# A nanobody against a bacterial nucleotidyltransferase domain

The nanobody studied here covers a helix rich in acidic and aromatic residues, along with a neighbouring strand and short helix, on a bacterial nucleotidyltransferase domain-containing protein. All structures and effects on binding come from computer prediction, not from laboratory measurement.

Target sequence: MVAAESEIVVIALIVDNTVQIAELCRRQIVRKLEVFGSATTDRFDSATSDVDMIVDLEPYSDDIADRYLDLAYGLEEILGRSVDLITSRSIRNPYFRLAVDSQRETVYEDVNREAAA

Starting nanobody: EVQLLESGGGLVQAGDSLRLSCAASGRTDDLLLMGWFRQAPGKEREFVAAISVRRGRTYYADSVKGRFTISRDNAKNTVYLQMNSLKPEDTAIYYCAAQDSNGGFSPRHPDFYDYWGQGTQVTVSS

Folding the sequences together gives this model.
């Protein structure tokens, strides 16, 4: 999977921080975290591109907004750039799903739990 | 049903401060997040700030970070937006919005907010 320079930069950025991302995901009870969009293509610009991510935070609890925001800020701190973090529930819209499903790569997964959908 | 009522808008000069309020009423027990959006003439509605209902975590658009502060009065179901160092570019209708637990969750995207206020005008003159 070593391909275009843009993909290499995003992949290296994530690989270099895998332990910190995993620790953050465990603290926020993340079931699965993925990257998509330009972060998985050669269109990624390390100076200007946001990192697009999908997170499965199921099951939702009354602190879901707190978990989401702590996760989003934590990822931005670890990765040194803006992160556009979208929940799995938000992707249930079929038109939005088509754009996302074409390129997704897993960053973290809690292997002890089933994915929500 | 949740109803949101904004107040505190007005006409101010560049460099001034202004505080917006948003009171939530109705079935507020399931609210997860409250936030502010704004819409300038001829532009699309854009995210300003959000705050989680339970623990008060905050999230800001880059354009307002360091100048605006979102806060919440837990007892009153009221969210505030303290706007300091106002610029003419901040001129817009400001909308309060809220998300509950029934749908997807995304603080920056207006399509995921279930409830909206009618808006309050903020005008910043040079």
């Amino acid at each position: 999977m070593v391909a275009a320079e843009s993909e290499i930069v995003v992949i290296a950025l994530i690989v270099d921080n895998t332990v910190q991302i995993a620790e953050l995901c465990r603290r926020q009870i993340v079931r699965k975290l993925e990257v998509f969009g330009s972060a998985t293509t050669d269109r990624f610009d390390s100076a200007t591109s946001d990192v697009d991510m999908i997170v499965d935070l199921e099951p939702y609890s009354d602190d879901i907004a707190d978990r989401y925001l702590d996760l989003a800020y934590g990822l931005e701190e670890i990765l040194g750039r803006s992160v556009d973090l979208i929940t799995s529930r938000s992707i249930r819209n079929p038109y939005f799903r088509l754009a996302v499903d074409s390129q997704r790569e897993t960053v973290y997964e809690d292997v002890n739990r089933e994915a929500a959908a | 049903e949740v109803q949101l009522l904004e107040s505190g808008g007005g006409l101010v000069q560049a460099g001034d401060s202004l505080r917006l309020s948003c009171a939530a009423s109705g079935r507020t027990d399931d609210l997860l997040l409250m936030g502010w959006f704004r819409q300038a003439p001829g532009k699309e509605r854009e995210f300003v700030a959000a705050i989680s209902v339970r623990r008060g975590r905050t999230y800001y658009a880059d354009s307002v970070k360091g100048r605006f502060t979102i806060s919440r009065d837990n007892a009153k179901n009221t969210v505030y937006l303290q706007m300091n160092s106002l610029k003419p570019e901040d001129t817009a209708i400001y909308y309060c919005a809220a998300q509950d637990s029934n749908g997807g969750f995304s603080p920056r995207h207006p399509d995921f907010y279930d409830y909206w206020g009618q808006g309050t005008q903020v005008t910043v003159s040079s």

Residues are numbered sequentially along each chain, not by an antibody scheme. Each step makes several mutations in the parent, the best nanobody so far, and compares the result with it.

## CDR2 and the acidic helix

The S52I/T58A/P107I/R108K form of the binder is predicted to grip the target less tightly, and is set aside. In the parent, S52 hydrogen-bonds to target D66 and P107 rests against target Y68. Isoleucine cannot make serine's side-chain bond and may crowd either site, but the variant has no reliable docked structure in which to check.

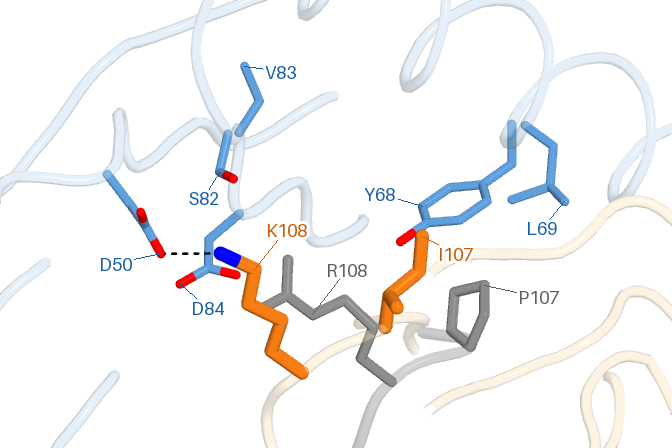
Binder mutations R108K and P107I near target Y68, L69 and D84, with old side chains gray, new ones orange and target residues blue. Throughout, dashed lines are the polar contacts of just the one model drawn; only those that persist from model to model count as bonds in the text.

According to the prediction, the L32Q/R55N/R57T variant binds far worse than the parent, which stays. The parent's L32 lies against target I64, while R55 and R57 form salt bridges with target D63 and D70. Removing both positive charges beside an acidic helix may be costly, although the model cannot place this variant with confidence.

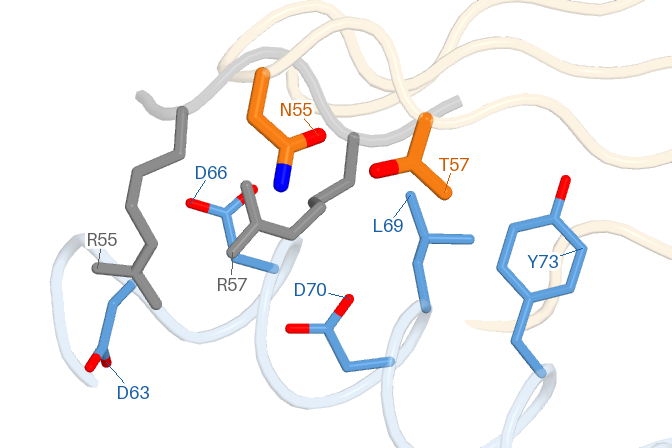
Binder mutations R57T and R55N beside target D63, D66 and D70.

With L32K/R55G/N102D, affinity will probably increase, and this variant becomes the parent. K32 keeps leucine's contact with target I64. G55 gives up the bridge to target D63 but retains the backbone hydrogen bond to D66, so that bridge appears dispensable. D102 now grazes target R89, and binder F112 reaches target F96. No single mutation can be credited.

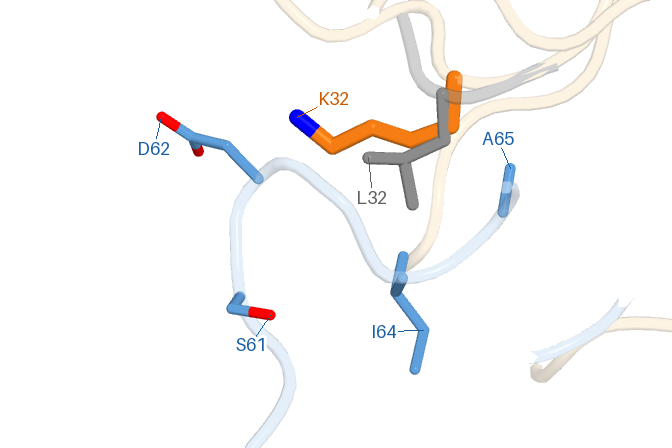
Binder mutation L32K beside target D62, I64 and A65.

The L33I/S52L/G103A/G104R form is expected to hold the target far less tightly and is dropped. Its binding mode is unresolved. The serine that bonds to target D66 is again replaced by a larger, nonpolar residue, while position 104 brings a positive charge near target R89. Either could contribute.

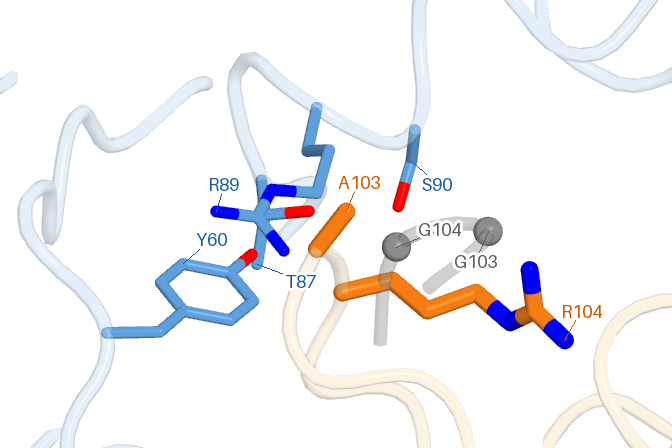
Binder mutations G104R and G103A near target T87, R89 and S90, with the variant laid onto the earlier design's pose.

## CDR3 and the target's strand

The prediction has G55R/F105Y/H109G binding worse than the parent, so it goes no further. R55 recovers its bridge to target D63. Y105 still touches target Y68 but loses the backbone bond to S90. G109 abandons histidine's hydrogen bond to target D84 and its contact with F96, and binder F112 also leaves F96. These CDR3 losses plausibly outweigh the restored bridge.

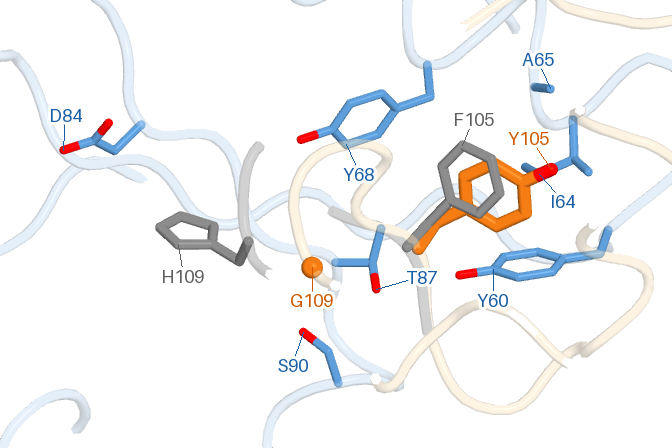
Binder mutations F105Y and H109G, with target Y68, D84, T87 and S90.

After R57Y/D102F/F105Y, affinity will probably stay put, and the parent is kept. Y57 covers the same helical residues as arginine, without the bridge to target D70. CDR3 rearranges: F102 settles among target Y60, I64, A65 and Y68, while Y105 moves over to I86 and F96. One aromatic ring replaces another against the helix, which suggests that this patch favors a hydrophobic occupant.

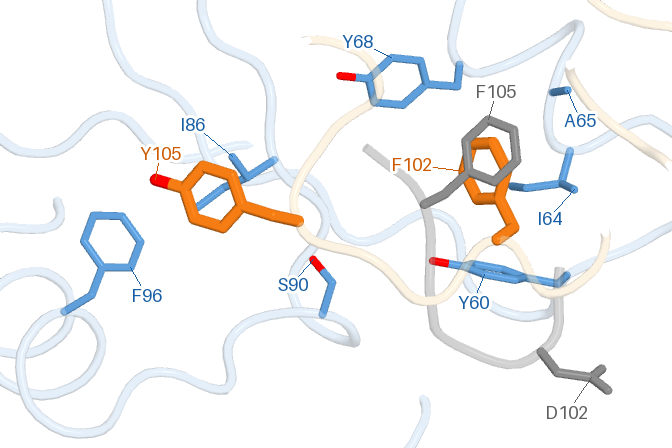
Binder mutations F105Y and D102F, with target Y60, Y68, I86 and F96 and the old binder laid onto the new pose.

The P107A/H109R form is predicted to grip the target far more tightly and takes over as parent. Unlike proline, alanine has a backbone NH to donate, and A107 gains a backbone hydrogen bond to target Y68 while still resting against it. R109 turns histidine's hydrogen bond to target D84 into a salt bridge and keeps the contact with F96. Both changes suit their partners, but their shares of the gain cannot be separated.

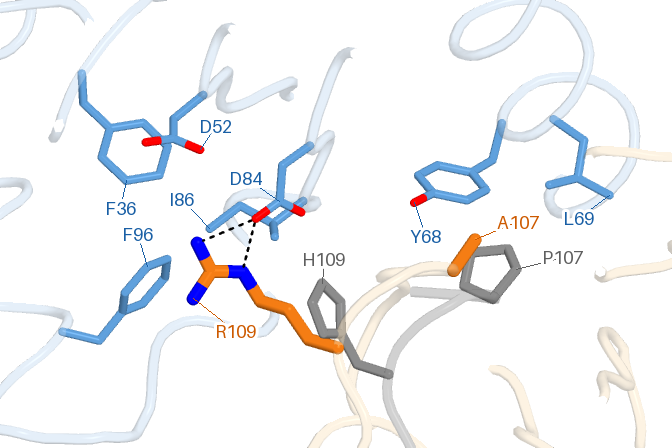
Binder mutations H109R and P107A, with target Y68, D84, I86 and F96.

According to the model, I51Y/G55D/D102E/S106D binds far worse than the parent and is discarded. No dependable complex emerges. In the parent, G55 bonds to target D66 and S106 lies against target I86. Aspartates here would put negative charge beside an acidic residue and a hydrophobic one, both plausible penalties. Tyrosine also adds bulk at position 51, which only skims target L69.

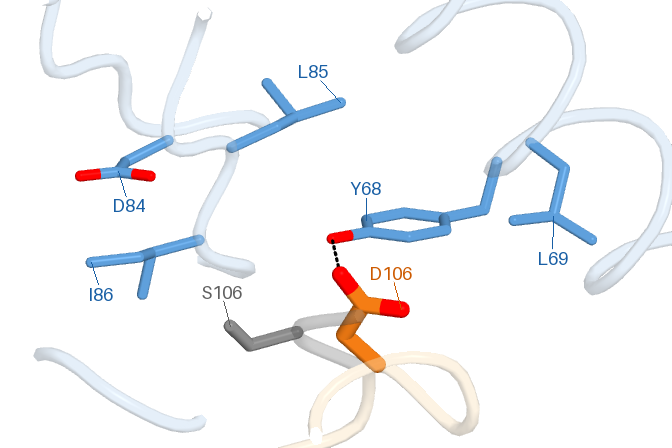
Binder mutation S106D among target Y68, D84, L85 and I86.

With D29S/S106G/D111G/F112L, affinity is expected to increase, making this the new parent. Position 29 has no steady contact before or after. G106 eases away from target I86, G111 loses a faint contact with target R92, and L112 touches target S90 as phenylalanine did. The gains appear elsewhere: binder S101 meets target Y60, and binder G103 makes a backbone bond to target S90. The glycines may let the loop settle differently, but the contacts do not establish a cause.

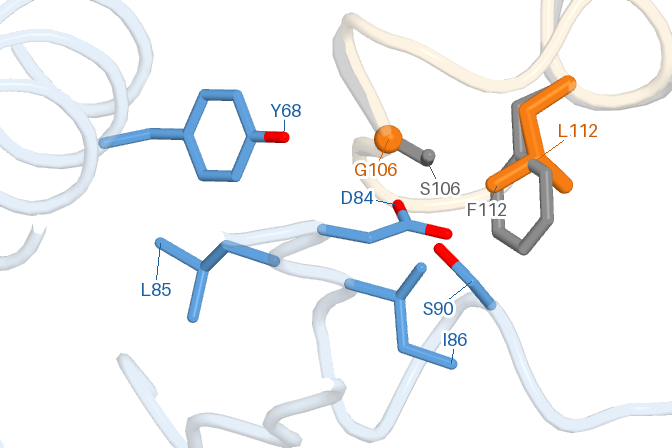
Binder mutations S106G and F112L, with target Y68, I86 and S90.

## Charged contacts and the rim near target S90

The L33R/R54Q/R57Y/R109G form is modelled as gripping far less tightly and is rejected. Its position on the target is uncertain. The mutations remove the parent's salt bridges from R54, R57 and R109 to target D66, D70 and D84, respectively, and put a charge where L33 meets target Y68 and L69. R57Y was tolerated in another combination, so it is unlikely to explain the loss alone.

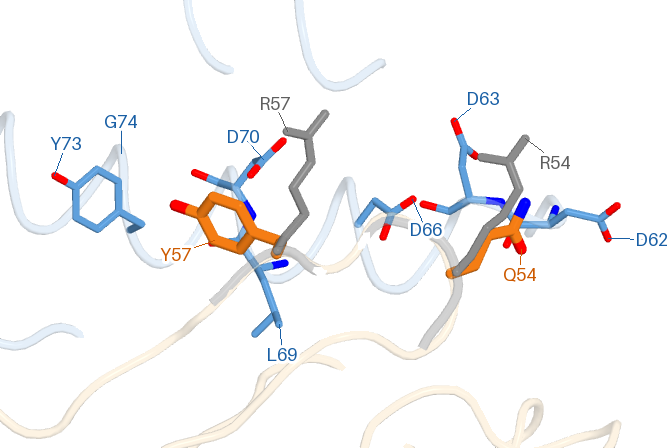
Binder mutations R57Y and R54Q near target D63, D66 and D70, with the variant laid onto the earlier design's pose.

By the prediction, D102E/L112F binds about as well as the parent, which remains in place. E102 only brushes target R89, much as aspartate did. F112 adds target I86 to its contact with S90, with no evident benefit. This hints that F112L was not the main source of the earlier gain.

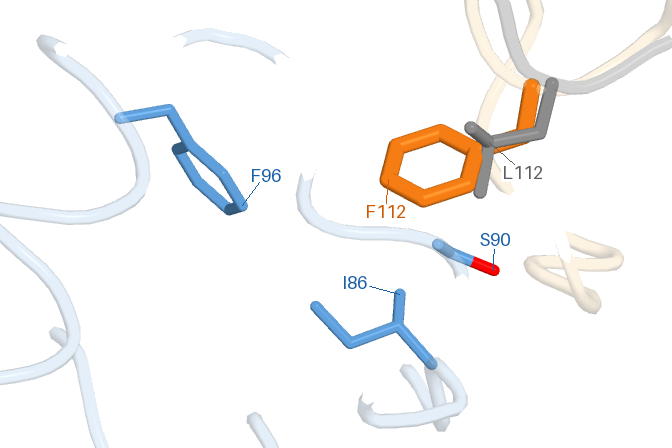
Binder mutation L112F beside target I86, S90 and F96.

With S101I/D102Q/G103W, affinity will probably hold steady, so the parent carries on. I101 extends from target Y60 to I64, Q102 stays at the fringe of target R89, and W103 leans on target R92. The backbone bonds from positions 101 and 103 to target R89 and S90 survive. This rim seems to accept larger side chains without rewarding them.

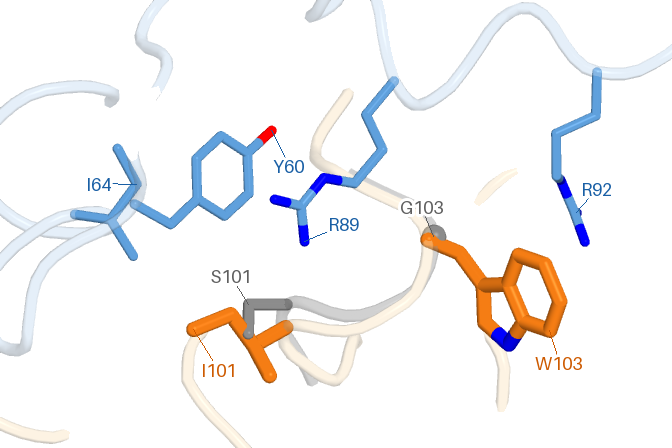
Binder mutations S101I and G103W, with target Y60, I64, R89 and R92.

## The aromatic contacts of CDR2 and CDR3

The Y59F/G103V form is predicted to grip about as tightly and is not adopted. F59 still covers target L69, A72, Y73 and E76 but, lacking a hydroxyl, loses the hydrogen bonds to E76 and the V83 backbone. V103 loses the backbone bond to target S90. These bonds apparently add little, perhaps because water can satisfy the same groups.

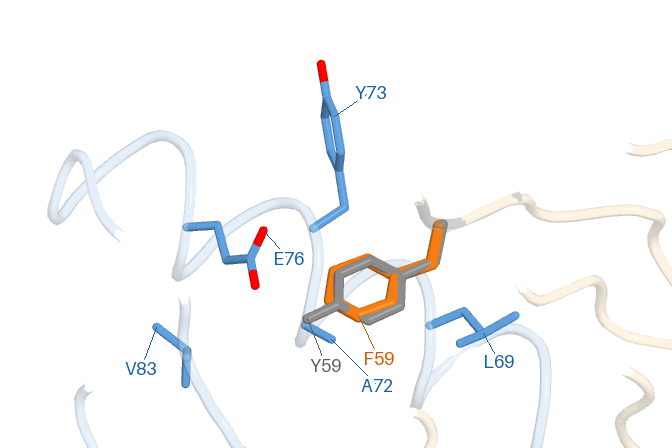
Binder mutation Y59F among target L69, A72, Y73, E76 and V83.

According to the prediction, A50W/I51M/G104Q/F105W binds worse than the parent and is left behind. W50 presses on target L69, which alanine only grazed and M51 still only grazes. Q104 reaches target R89 and S90. W105 keeps the backbone bonds to target T87 and S90 but loses Y60. Binder G55 and S101 lose their backbone bonds to target D66 and R89, although new ones form in CDR3. The added bulk may be nudging both loops out of place.

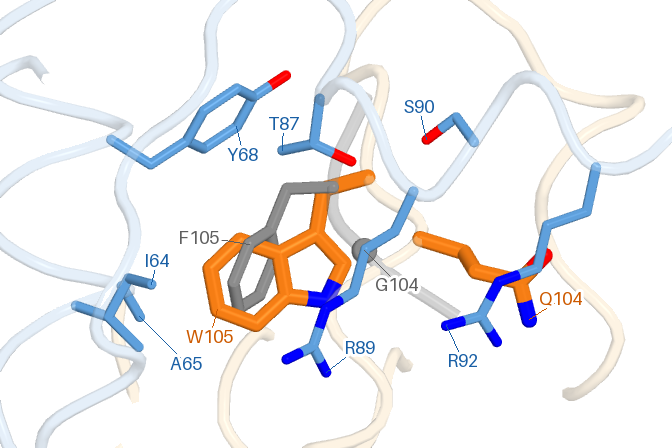
Binder mutations F105W and G104Q, with target I64, Y68, T87 and R89.

With G104V/F105L, affinity is expected to stay level, and the parent is retained. V104 fills in against target R89 and S90. L105 keeps phenylalanine's backbone bonds and its contacts with target I64, A65 and Y68, but not Y60, so an aromatic ring seems optional. CDR3 shifts much as in the previous step, which points to the tryptophans or the CDR2 disturbance as likelier causes of that loss.

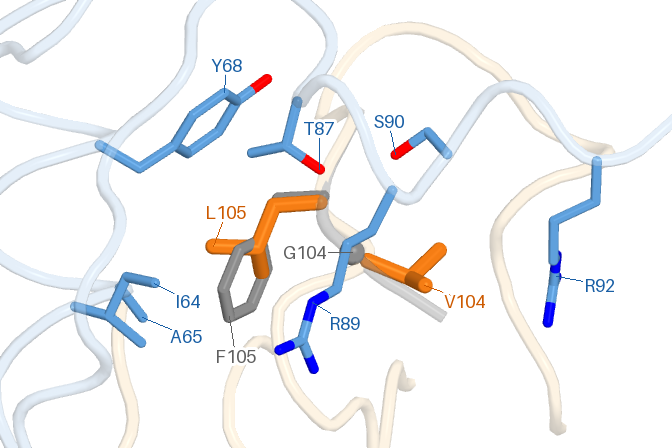
Binder mutations G104V and F105L, with target I64, Y68, T87 and S90.

The Y59I/S101W form is predicted to hold the target just as tightly, leaving the parent unchanged. I59 keeps target L69, A72 and Y73 but releases E76 and V83. W101 trades a backbone bond to target R89 for broader contact with Y60, I64, T87 and R89. The two changes may offset each other, or both may be neutral.

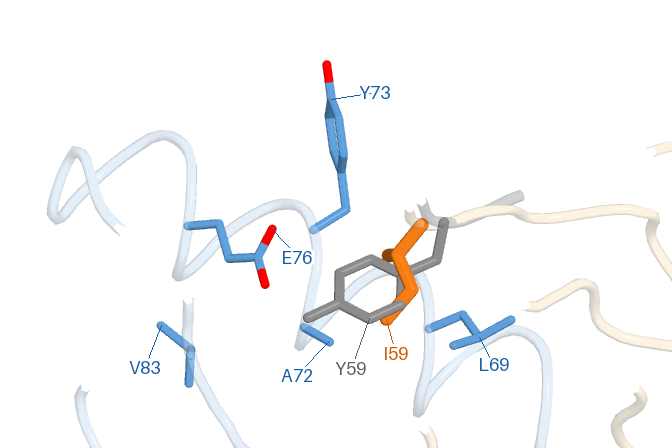
Binder mutation Y59I among target L69, A72, Y73, E76 and V83.

## What this target wants from a binder

The best design carries D29S/L32K/R55G/N102D/S106G/P107A/H109R/D111G/F112L. It is predicted to bind far better than the starting nanobody, with a confidently modelled interface.

Final nanobody: EVQLLESGGGLVQAGDSLRLSCAASGRTSDLKLMGWFRQAPGKEREFVAAISVRGGRTYYADSVKGRFTISRDNAKNTVYLQMNSLKPEDTAIYYCAAQDSDGGFGARRPGLYDYWGQGTQVTVSS

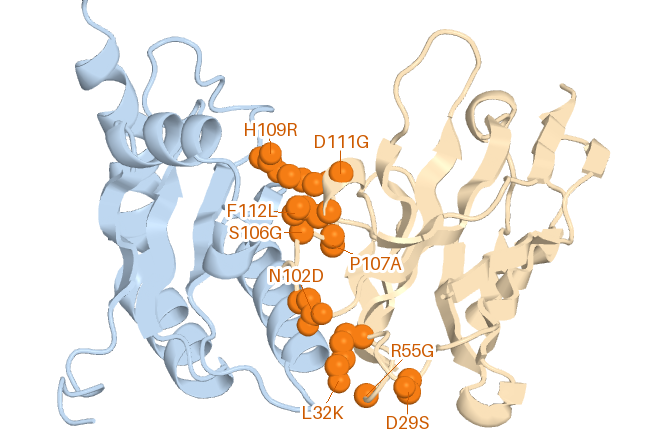
The whole final complex, with the target pale blue, the binder pale orange and side chains that differ from the start as orange spheres.

The predictions favor positive charge facing the target's acidic residues. Binder R54 pairs with target D66, R57 with D70, R109 with D84, and both K65 and R108 with E76. The clearest gain comes from R109 together with A107, whose backbone bonds to target Y68. Not every bridge is needed: glycine serves at binder position 55, and tyrosine can stand in at 57.

They also favor hydrophobic cover for the helix. Binder L33 meets target Y68 and L69, and position 59 takes tyrosine, phenylalanine or isoleucine against target L69, A72 and Y73. Phenylalanine or leucine at 105 sits against target I64, A65 and Y68 while its backbone pairs with T87. Small, polar S52 suits target D66, whereas binder positions 101 to 103 tolerate varied side chains.

The changes to avoid are large nonpolar residues at binder position 52, aspartate at 55 or 106, glycine at 109, tryptophans at 50 and 105 together, and removal of several salt bridges at once. Each appears only alongside other mutations, so these cautions are inferences from the predictions.